The surface that the binder covered was a helical face of prefoldin subunit 4 from Prymnesiaceae, one chain of a chaperone that passes unfolded proteins on to the cytosolic chaperonin. The face was largely polar and densely charged, with lysine and arginine set among glutamates, but a few leucines, an isoleucine and some threonines gave it small greasy patches. The sequence used may represent one domain of the protein.

Target sequence, prefoldin subunit 4: MGDDDVEVRWEDQQKINTFGRLNTRMHDLEDEIKEKVSKSELLDDAANEIILADDDELIRYVFGECYFEVSKDRADELLEEQKAKVDEEVETLKKELGGINDTLTNLKKQLYARFGGNINLEE

The binder was a nanobody of 115 residues, numbered here sequentially along the chain rather than by an antibody scheme. Its three variable loops are called CDR1, CDR2 and CDR3.

Starting binder sequence: QVQLVESGGALVQPGGSLRLSCAASGFDFGLGLIRWYRQAPGKEREWVAGMILTNIPGSYEDSVKGRFTISRDDARNTVYLQMNSLKPEDTAVYYCNVWDDDDYWGQGTQVTVSS

Modelled complex:
């Protein structure tokens, strides 16, 4: 085994498979984070829209397939609660993504050490 | 039937240590991503530590790096979380998780760090 060809062992195949699965998980997490950040921005936009409403105007707040008409102050409260929840979810997902990236980095190092230029794990 | 059972949670003083265990039944850990999560009261469940293979270093959330160590014993089909230099903010229910296309969760074990 002293030349350009490296024998692929069962362990090596398992690491390659795991890298692929975690790489897919990483992209799924990135997409979920983007969706939740977009929701946070929409909640900010809704809160700004409510600033323009008259103080005695009822605001239609949608929950599932139903809606409630609430005061301007109550609508602000609900939007702040939703935004705080979404922002906490984003931070939780970012922590998980960090762990996945650390694992992918370690897998990549081991696979490149084993196979060198015979494998490409870059996108 | 896949089951994960956590144990080892206790009440400890700040600066203390605990070792949590997660015993699996109904499957081998295999090449699944093995993780510890925790959930403090009123907060979302958050990732703490993870590992895949014994010969790959575990990964850790920043606030626990250097204090917590994840490890596994494949012969006993068990994962451990060694927690040192415990702080009050480590108080939470700790959950074992295995991800292998689906998430498998244990029921959790309570860790309380208080004077």
């Amino acid at each position: 085994m002293g030349d350009d060809d490296v024998e692929v062992r069962w362990e090596d195949q398992q690491k390659i498979n795991t890298f692929g699965r975690l790489n897919t998980r990483m992209h799924d997490l990135e997409d979920e984070i983007k969706e939740k950040v977009s929701k946070s921005e929409l909640l900010d936009d809704a809160a700004n829209e409510i600033i323009l409403a008259d103080d005695d105007e009822l605001i239609r707040y949608v929950f599932g397939e139903c809606y409630f008409e609430v005061s301007k102050d109550r609508a602000d409260e609900l939007l702040e609660e939703q935004k705080a929840k979404v922002d906490e979810e984003v931070e939780t997902l970012k922590k998980e993504l960090g762990g996945i990236n650390d694992t992918l980095t370690n897998l990549k190092k081991q696979l490149y050490a084993r196979f060198g230029g015979n494998i490409n794990l870059e996108e | 039937q896949v089951q994960l059972v956590e144990s080892g949670g206790a009440l400890v003083q700040p600066g203390g240590s605990l070792r949590l265990s997660c015993a699996a039944s109904g499957f081998d850990f295999g090449l699944g991503l093995i993780r510890w999560y925790r959930q403090a009261p009123g907060k979302e469940r958050e990732w703490v530590a993870g590992m895949i293979l014994t010969n790959i270093p575990g990964s850790y959330e920043d606030s626990v790096k250097g204090r917590f160590t994840i490890s596994r014993d494949d012969a006993r089909n068990t994962v451990y979380l060694q927690m040192n230099s415990l702080k009050p903010e480590d108080t939470a229910v700790y959950y074992c998780n295995v991800w292998d296309d689906d998430d498998y969760w244990g029921q959790g074990t309570q860790v309380t760090v208080s004077s």

Structures and outcomes alike were computed: a model's view of the interface, not a laboratory assay, decided whether each mutant counted as better or worse. Each mutant was built on the best design so far and compared with it. The starting design had no reliably predicted placement on the target, so contacts could not be assigned to its residues at the outset.

When it came to Asp100→Tyr, in CDR3, predicted binding to the target got worse. Neither the old residue nor the new one had a dependable position, so no contact explained the result. The change replaced a negative charge with a neutral aromatic ring, and on a face rich in lysine and arginine the loss of that charge may have mattered. The starting design was kept.

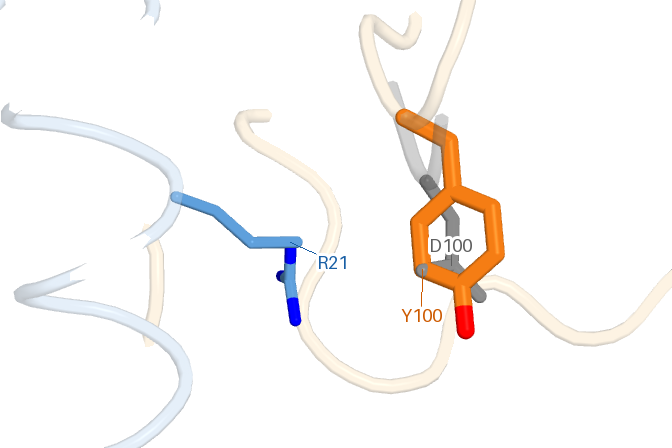
Close-up of Asp100→Tyr near target Arg21, with the old side chain in gray, the new one in orange and the target residue in blue. The close-ups each come from a single predicted structure, whose polar contacts are dashed; only those that persist from model to model count as bonds in the text.

Per the model, Ile52→Asn, in CDR2, probably lowered affinity for the target. The change put a polar amide where a branched, greasy side chain had been. Contacts were uncertain before and after, but a poorer match to the hydrophobic parts of the helical face is a reasonable inference. The starting design remained the best design so far.

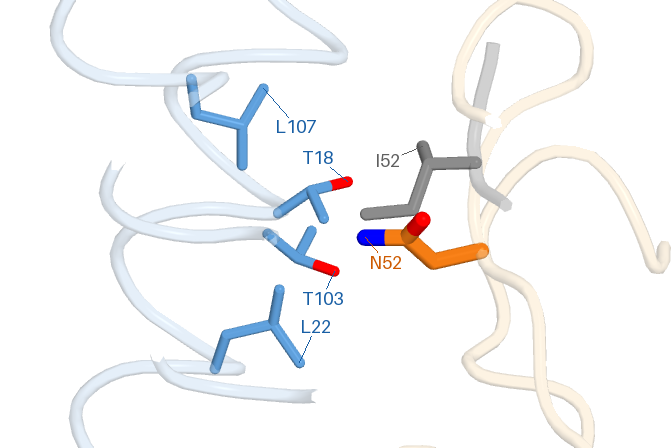
Close-up of Ile52→Asn with target residues Thr18, Leu22, Thr103 and Leu107.

The entry for the Ile56→Met mutant read: impaired binder, as predicted. This CDR2 change kept the side chain hydrophobic but exchanged a compact, branched shape for a longer and more flexible one. That flexibility may have carried a cost, although no trustworthy contacts were available to test the idea. The change was not carried forward.

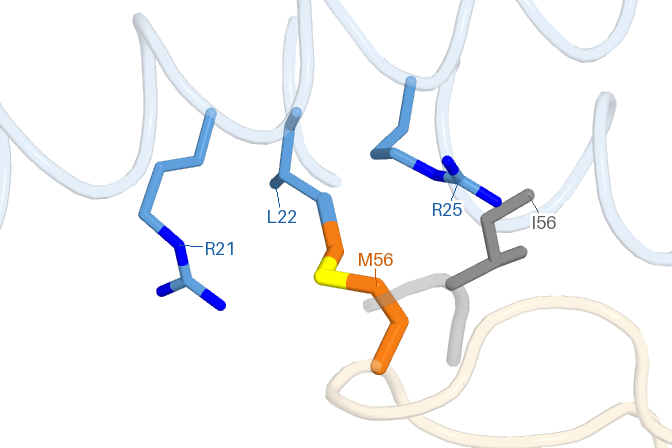
Close-up of Ile56→Met with target residues Arg21, Leu22 and Arg25, the old binder laid onto the new pose.

The Ser59→Ala mutant was predicted to bind the target worse. Ser59 lies toward the end of CDR2, and the change removed only its hydroxyl group, leaving a side chain of similar size. The lost ability to form a hydrogen bond is the simplest suggestion, but neither version had a settled interface in which to see one. Serine stayed in the best design so far.

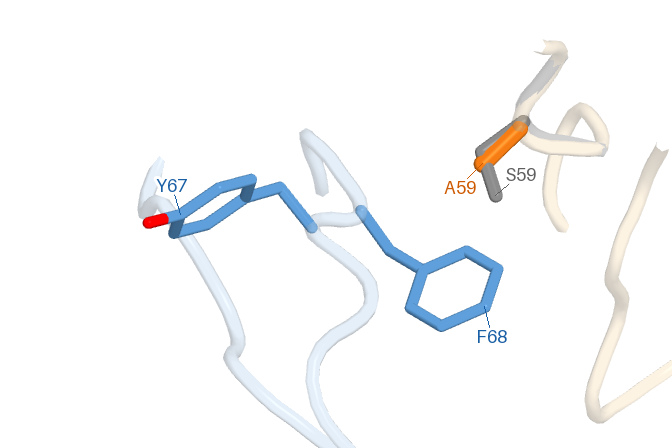
Close-up of Ser59→Ala with target residues Tyr67 and Phe68, the old binder laid onto the new pose.

On a quick pass, Ser59→Lys seemed to hurt predicted binding. Here the same CDR2 serine gave way to a long, positively charged side chain. The target face already carried many positive charges, so both the added length and the added charge may have been unwelcome. The contacts, unresolved in both designs, could not separate the two. The starting design was retained.

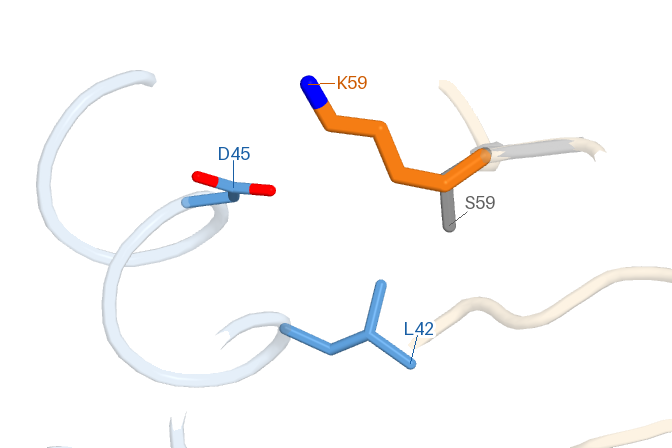
Close-up of Ser59→Lys with target residues Leu42 and Asp45, the old binder laid onto the new pose.

When it came to Asp101→Thr, predicted binding to the target got worse. Asp101 sits in the run of aspartates in CDR3, and the change took away one of their negative charges while leaving a small polar side chain. Weaker attraction to a lysine- and arginine-rich surface is possible, but no reliable contact was available for either residue. The aspartate was kept.

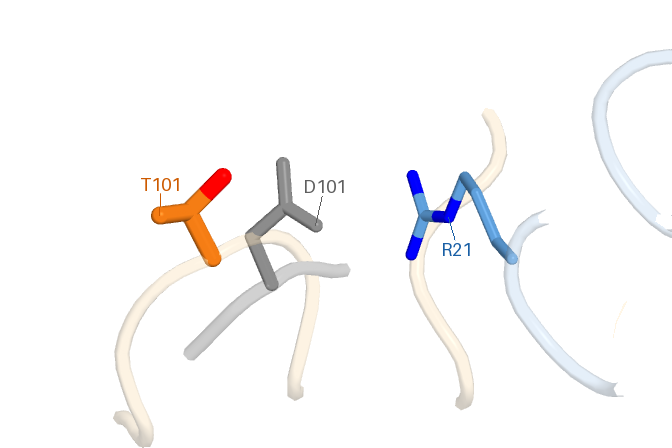
Close-up of Asp101→Thr near target Arg21.

Per the model, Trp99→Glu probably lowered affinity for the target. The change removed a large aromatic side chain at the start of CDR3 and introduced a negative charge. That charge might have been expected to suit a basic surface, so the loss of the broad ring was perhaps the greater effect. With no firm placement before or after, this remained a guess, and tryptophan stayed.

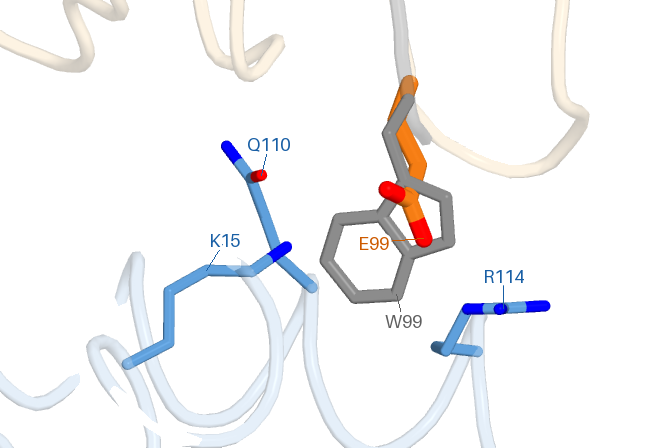
Close-up of Trp99→Glu with target residues Lys15, Gln110 and Arg114, the old binder laid onto the new pose.

The entry for the Ser59→Arg mutant read: impaired binder, as predicted. Like lysine at this CDR2 position, arginine is long and positively charged, and the same inference applied: too much bulk, too much positive charge, or both. The interface was again too uncertain to show what either residue touched. The best design so far was unchanged.

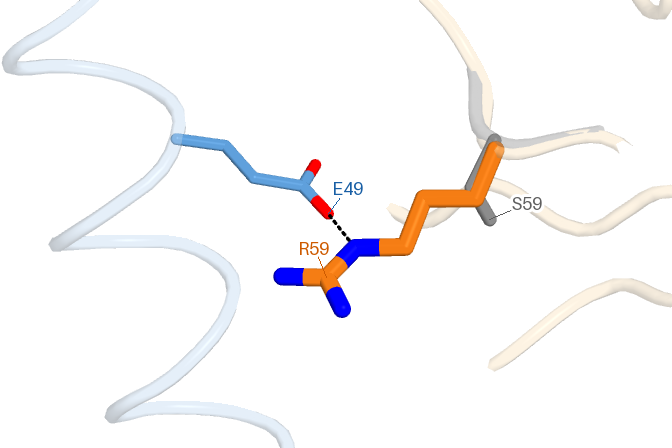
Close-up of Ser59→Arg near target Glu49, the old binder laid onto the new pose.

The Trp99→Leu mutant was predicted to bind the target worse. This second change at the CDR3 tryptophan kept a hydrophobic side chain but gave up the aromatic ring and much of the size. Taken with the glutamate mutant, it suggested that greasiness alone did not replace tryptophan, although no dependable contacts backed the point. Tryptophan was kept.

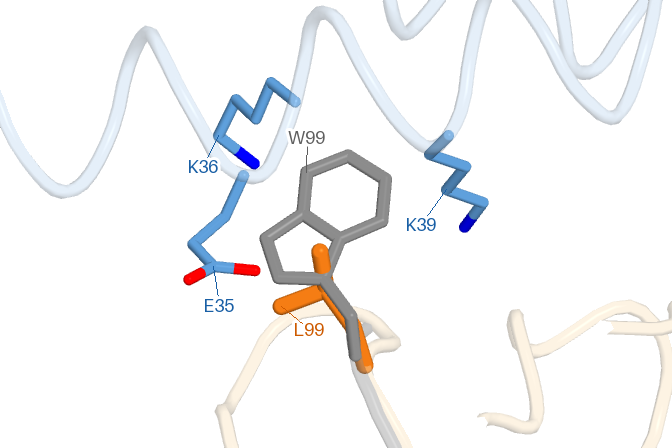
Close-up of Trp99→Leu with target residues Glu35, Lys36 and Lys39, the old binder laid onto the new pose.

On a quick pass, Asn55→Leu seemed to hurt predicted binding. Asn55 lies near the tip of CDR2, and the change replaced its polar amide with a purely hydrophobic side chain. A greasy group may have been poorly matched to a mostly polar, charged surface. Neither residue could be assigned contacts with any confidence, and the starting design was retained.

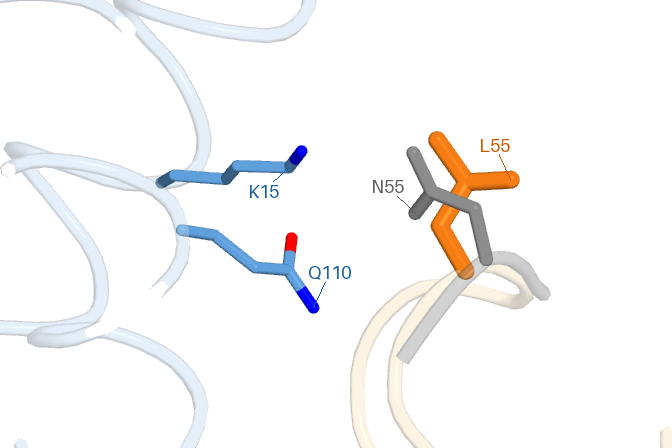
Close-up of Asn55→Leu with target residues Lys15 and Gln110.

When it came to Leu31→Asn, in CDR1, predicted binding to the target got worse. The change swapped a hydrophobic side chain for a polar one of similar size. The loss of greasy surface is a plausible cause, but the old and new placements were both too uncertain to confirm it. Leucine remained in the best design so far.

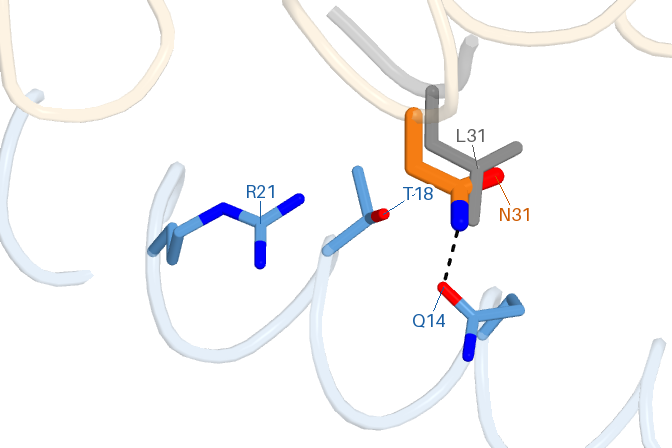
Close-up of Leu31→Asn with target residues Gln14, Thr18 and Arg21.

Per the model, Leu33→Tyr, also in CDR1, probably boosted affinity for the target. The old leucine had no reliably placed contacts. The new tyrosine lay against target Leu22 and Ile100, in an interface the model could now place with confidence. An aromatic ring offers a broad surface to such hydrophobic neighbors, which may account for the gain. Tyr33 was carried forward, and this mutant became the best design so far.

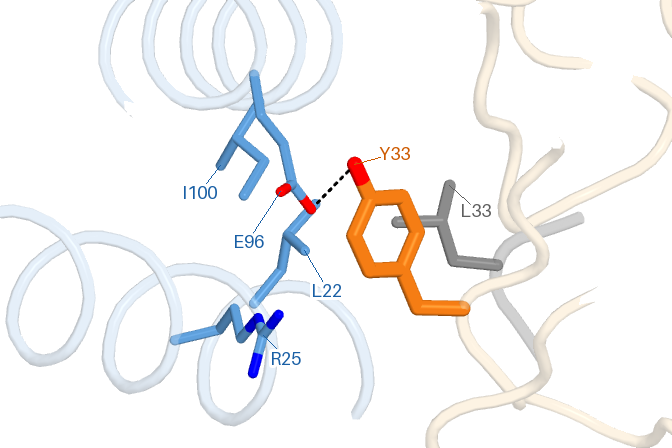
Close-up of Leu33→Tyr with target residues Leu22, Arg25, Glu96 and Ile100.

The entry for the Asn55→His mutant read: badly impaired binder, as predicted. In the best design so far, the backbone of Asn55 hydrogen-bonded to target Gln110. With histidine in its place, the model no longer settled on a clear interface. Because the known contact came from the backbone, the side chain's identity did not directly explain the loss; the bulkier ring may have disturbed the loop. Asparagine was kept.

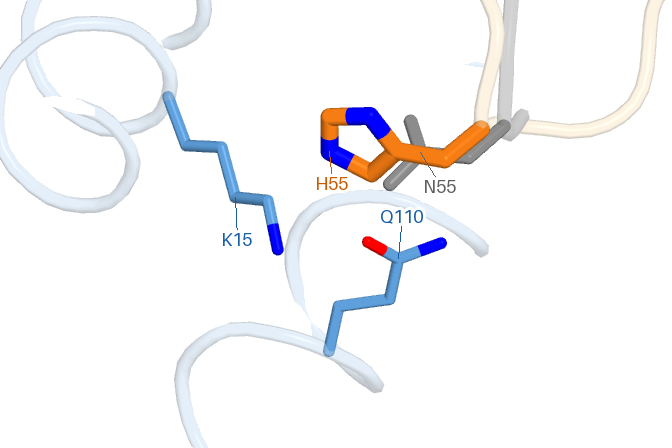
Close-up of Asn55→His with target residues Lys15 and Gln110.

The Tyr33→Phe mutant was predicted to bind the target much worse. The change removed only the hydroxyl group of the CDR1 tyrosine. Tyr33 had been in contact with target Leu22 and Ile100, and phenylalanine could in principle have done the same, yet the confident interface disappeared. The packing contacts therefore did not explain the size of the loss, and the inference was that the polar hydroxyl mattered as well as the ring. Tyrosine stayed.

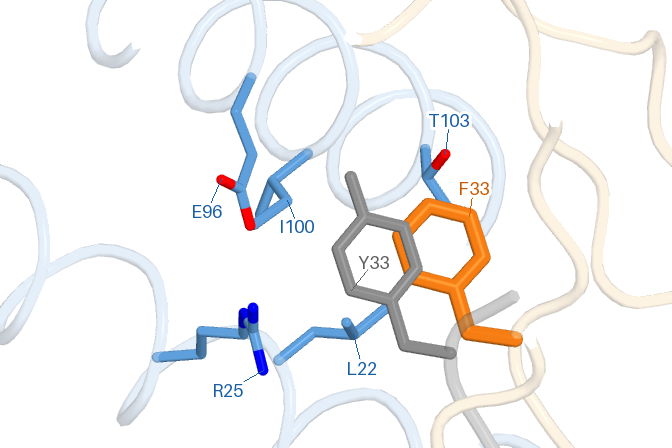
Close-up of Tyr33→Phe with target residues Leu22, Arg25, Glu96, Ile100 and Thr103.

On a quick pass, Tyr33→Arg seemed to hurt predicted binding severely. The change traded the aromatic side chain, which had rested on Leu22 and Ile100, for a flexible and positively charged one. No well-defined interface remained. A charged group was probably a poor partner for that small hydrophobic patch. Tyr33 was again retained.

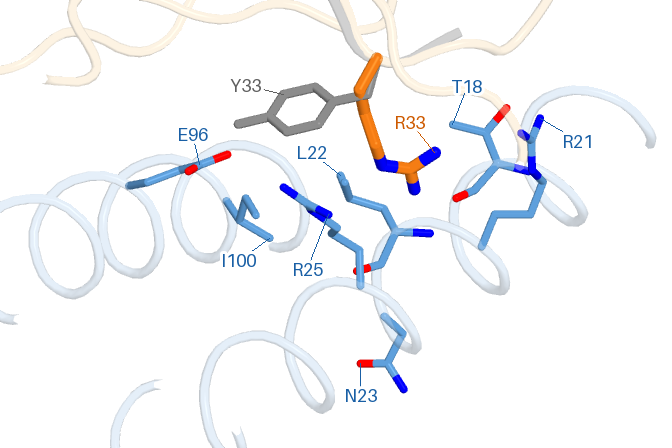
Close-up of Tyr33→Arg with target residues Thr18, Arg21, Leu22, Asn23, Arg25, Glu96 and Ile100, the variant laid onto the earlier design's pose.

When it came to Ser59→Arg, now tested alongside Tyr33, predicted binding to the target got much worse. In this background the CDR2 serine sat against target Gly99, a residue with no side chain of its own. Arginine left the model without a confident interface. A long side chain may simply have been too large for so close an approach. The serine was kept.

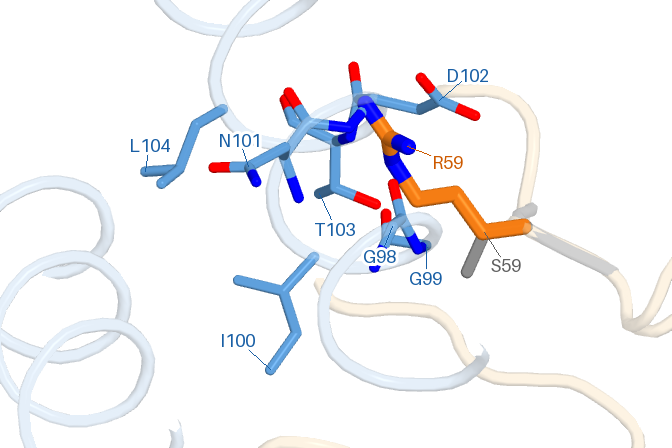
Close-up of Ser59→Arg with target residues Gly98, Gly99, Ile100, Asn101, Asp102, Thr103 and Leu104, the variant laid onto the earlier design's pose.

Per the model, Asn55→Asp probably boosted affinity for the target. The backbone hydrogen bond from this CDR2 position to target Gln110 was preserved, and the new side chain added a salt bridge with target Lys15. Nearby, the binder's Ile56 also came into contact with Gln110. Aspartate is almost the same size as asparagine but carries a negative charge, so attraction to the lysine was the likely benefit. Asp55 was carried forward in the new best design so far.

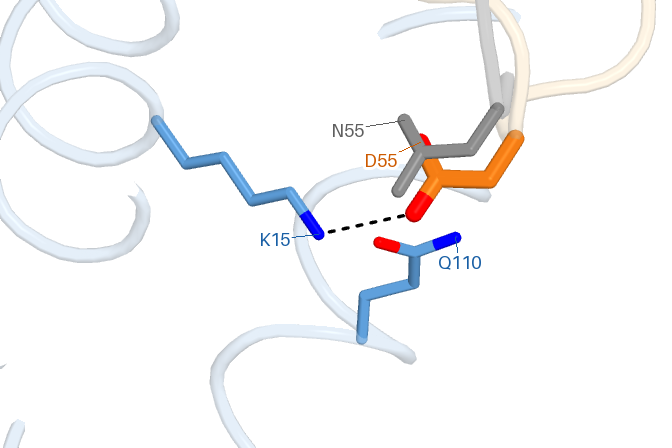
Close-up of Asn55→Asp with target residues Lys15 and Gln110.

The entry for the Ser59→Ile mutant read: badly impaired binder, as predicted. In the best design so far, the side chain of Ser59 hydrogen-bonded to the backbone of target Gly99 and also lay against that residue. Isoleucine cannot form such a bond and is bulkier, and the confident interface was lost. Either property could have been responsible. Serine remained in place.

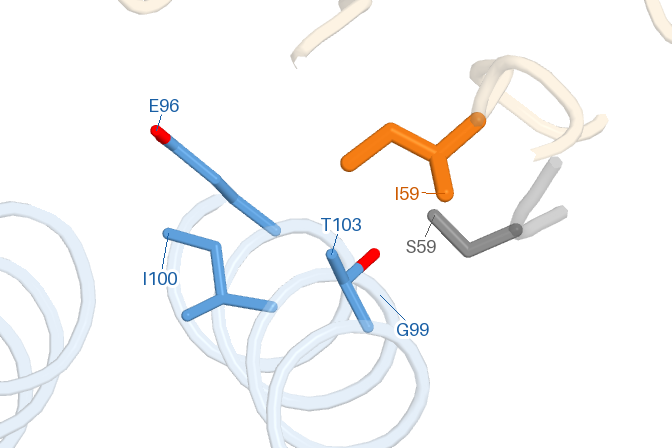
Close-up of Ser59→Ile with target residues Glu96, Gly99, Ile100 and Thr103.

The Ile52→Val mutant was predicted to bind the target much better. Ile52, in CDR2, had touched target Thr18, Leu22 and Thr103; the shorter valine kept only Thr18. The gains appeared in CDR1, where Leu31 reached target Asn17 and Tyr33 added contact with Arg25 and a hydrogen bond to Glu96. There were losses too: the backbone of Asp55 no longer bonded to Gln110, and Ile56 no longer touched it. The smaller side chain may have let the binder settle differently, with the benefit arising away from position 52. Val52 was carried forward.

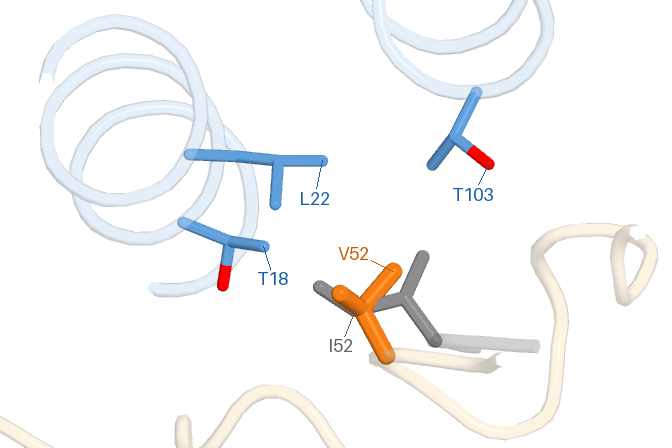
Close-up of Ile52→Val with target residues Thr18, Leu22 and Thr103.

The best design overall was therefore the nanobody carrying Leu33→Tyr, Asn55→Asp and Ile52→Val together. It was predicted to be far better than the starting design, with a confidently modelled interface.

Final binder sequence: QVQLVESGGALVQPGGSLRLSCAASGFDFGLGYIRWYRQAPGKEREWVAGMVLTDIPGSYEDSVKGRFTISRDDARNTVYLQMNSLKPEDTAVYYCNVWDDDDYWGQGTQVTVSS

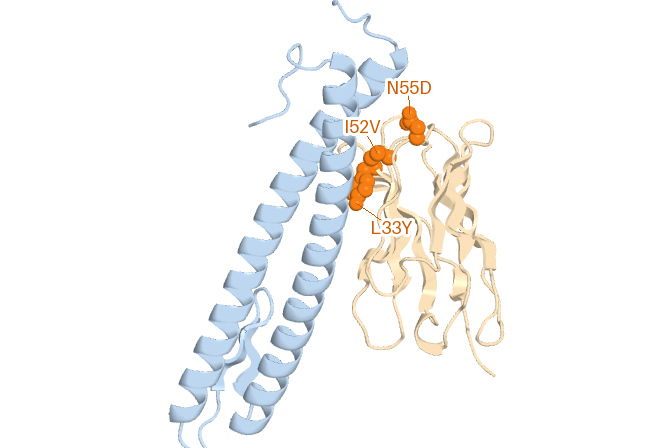
The whole final complex, with the target in pale blue, the binder in pale orange, and the side chains that differ from the start shown as orange spheres.

Taken together, the predictions favored a binder that matched this helical face patch by patch. In CDR1, position 33 called for tyrosine. Leucine, phenylalanine and arginine all fared worse there, which fits a need for both an aromatic ring, set against Leu22, Arg25 and Ile100, and a hydroxyl, in keeping with the final hydrogen bond to Glu96. Position 31 favored leucine over asparagine, and in the final model it lay against Gln14 and Asn17.

In CDR2, position 55 favored a short, negatively charged side chain that could pair with Lys15; leucine and histidine were disfavored. Position 59 favored serine, small and able to hydrogen-bond, beside Gly99. Alanine, lysine, arginine and isoleucine all lost ground, so neither small size nor bulk alone was enough. Position 52 favored a compact hydrophobic residue, with valine ahead of isoleucine and asparagine disfavored, although valine's advantage came with rearrangements elsewhere. Isoleucine was preferred to methionine at position 56, where it finally met Leu107.

In CDR3, Trp99 lay across Arg21 and Arg25 in the final model, and neither glutamate nor leucine replaced it well. Asp100 formed a salt bridge with Arg21, which tyrosine could not have done. Asp101 was preferred to threonine, but it had no final contact to explain why. Lessons from mutants tested before the interface was confidently placed, including every one in CDR3, deserve more caution.

The framework contributed as well, though none of its residues was varied. Arg35 formed a salt bridge with Glu96 despite lying close to Arg25, and Tyr37 hydrogen-bonded to the same glutamate. Trp47 covered Lys95, Glu96 and Gly99, and its backbone bonded to Thr92. Glu44 touched Lys85 but also sat near Glu88 and Glu89, where like charges may be a remaining weakness.

Overall, the predictions favored negative side chains opposite Lys15 and Arg21, a tyrosine over the Leu22 and Ile100 patch, and a small hydroxyl-bearing residue at Gly99. They argued against long or bulky groups beside that glycine, and against giving up either the ring or the hydroxyl at position 33.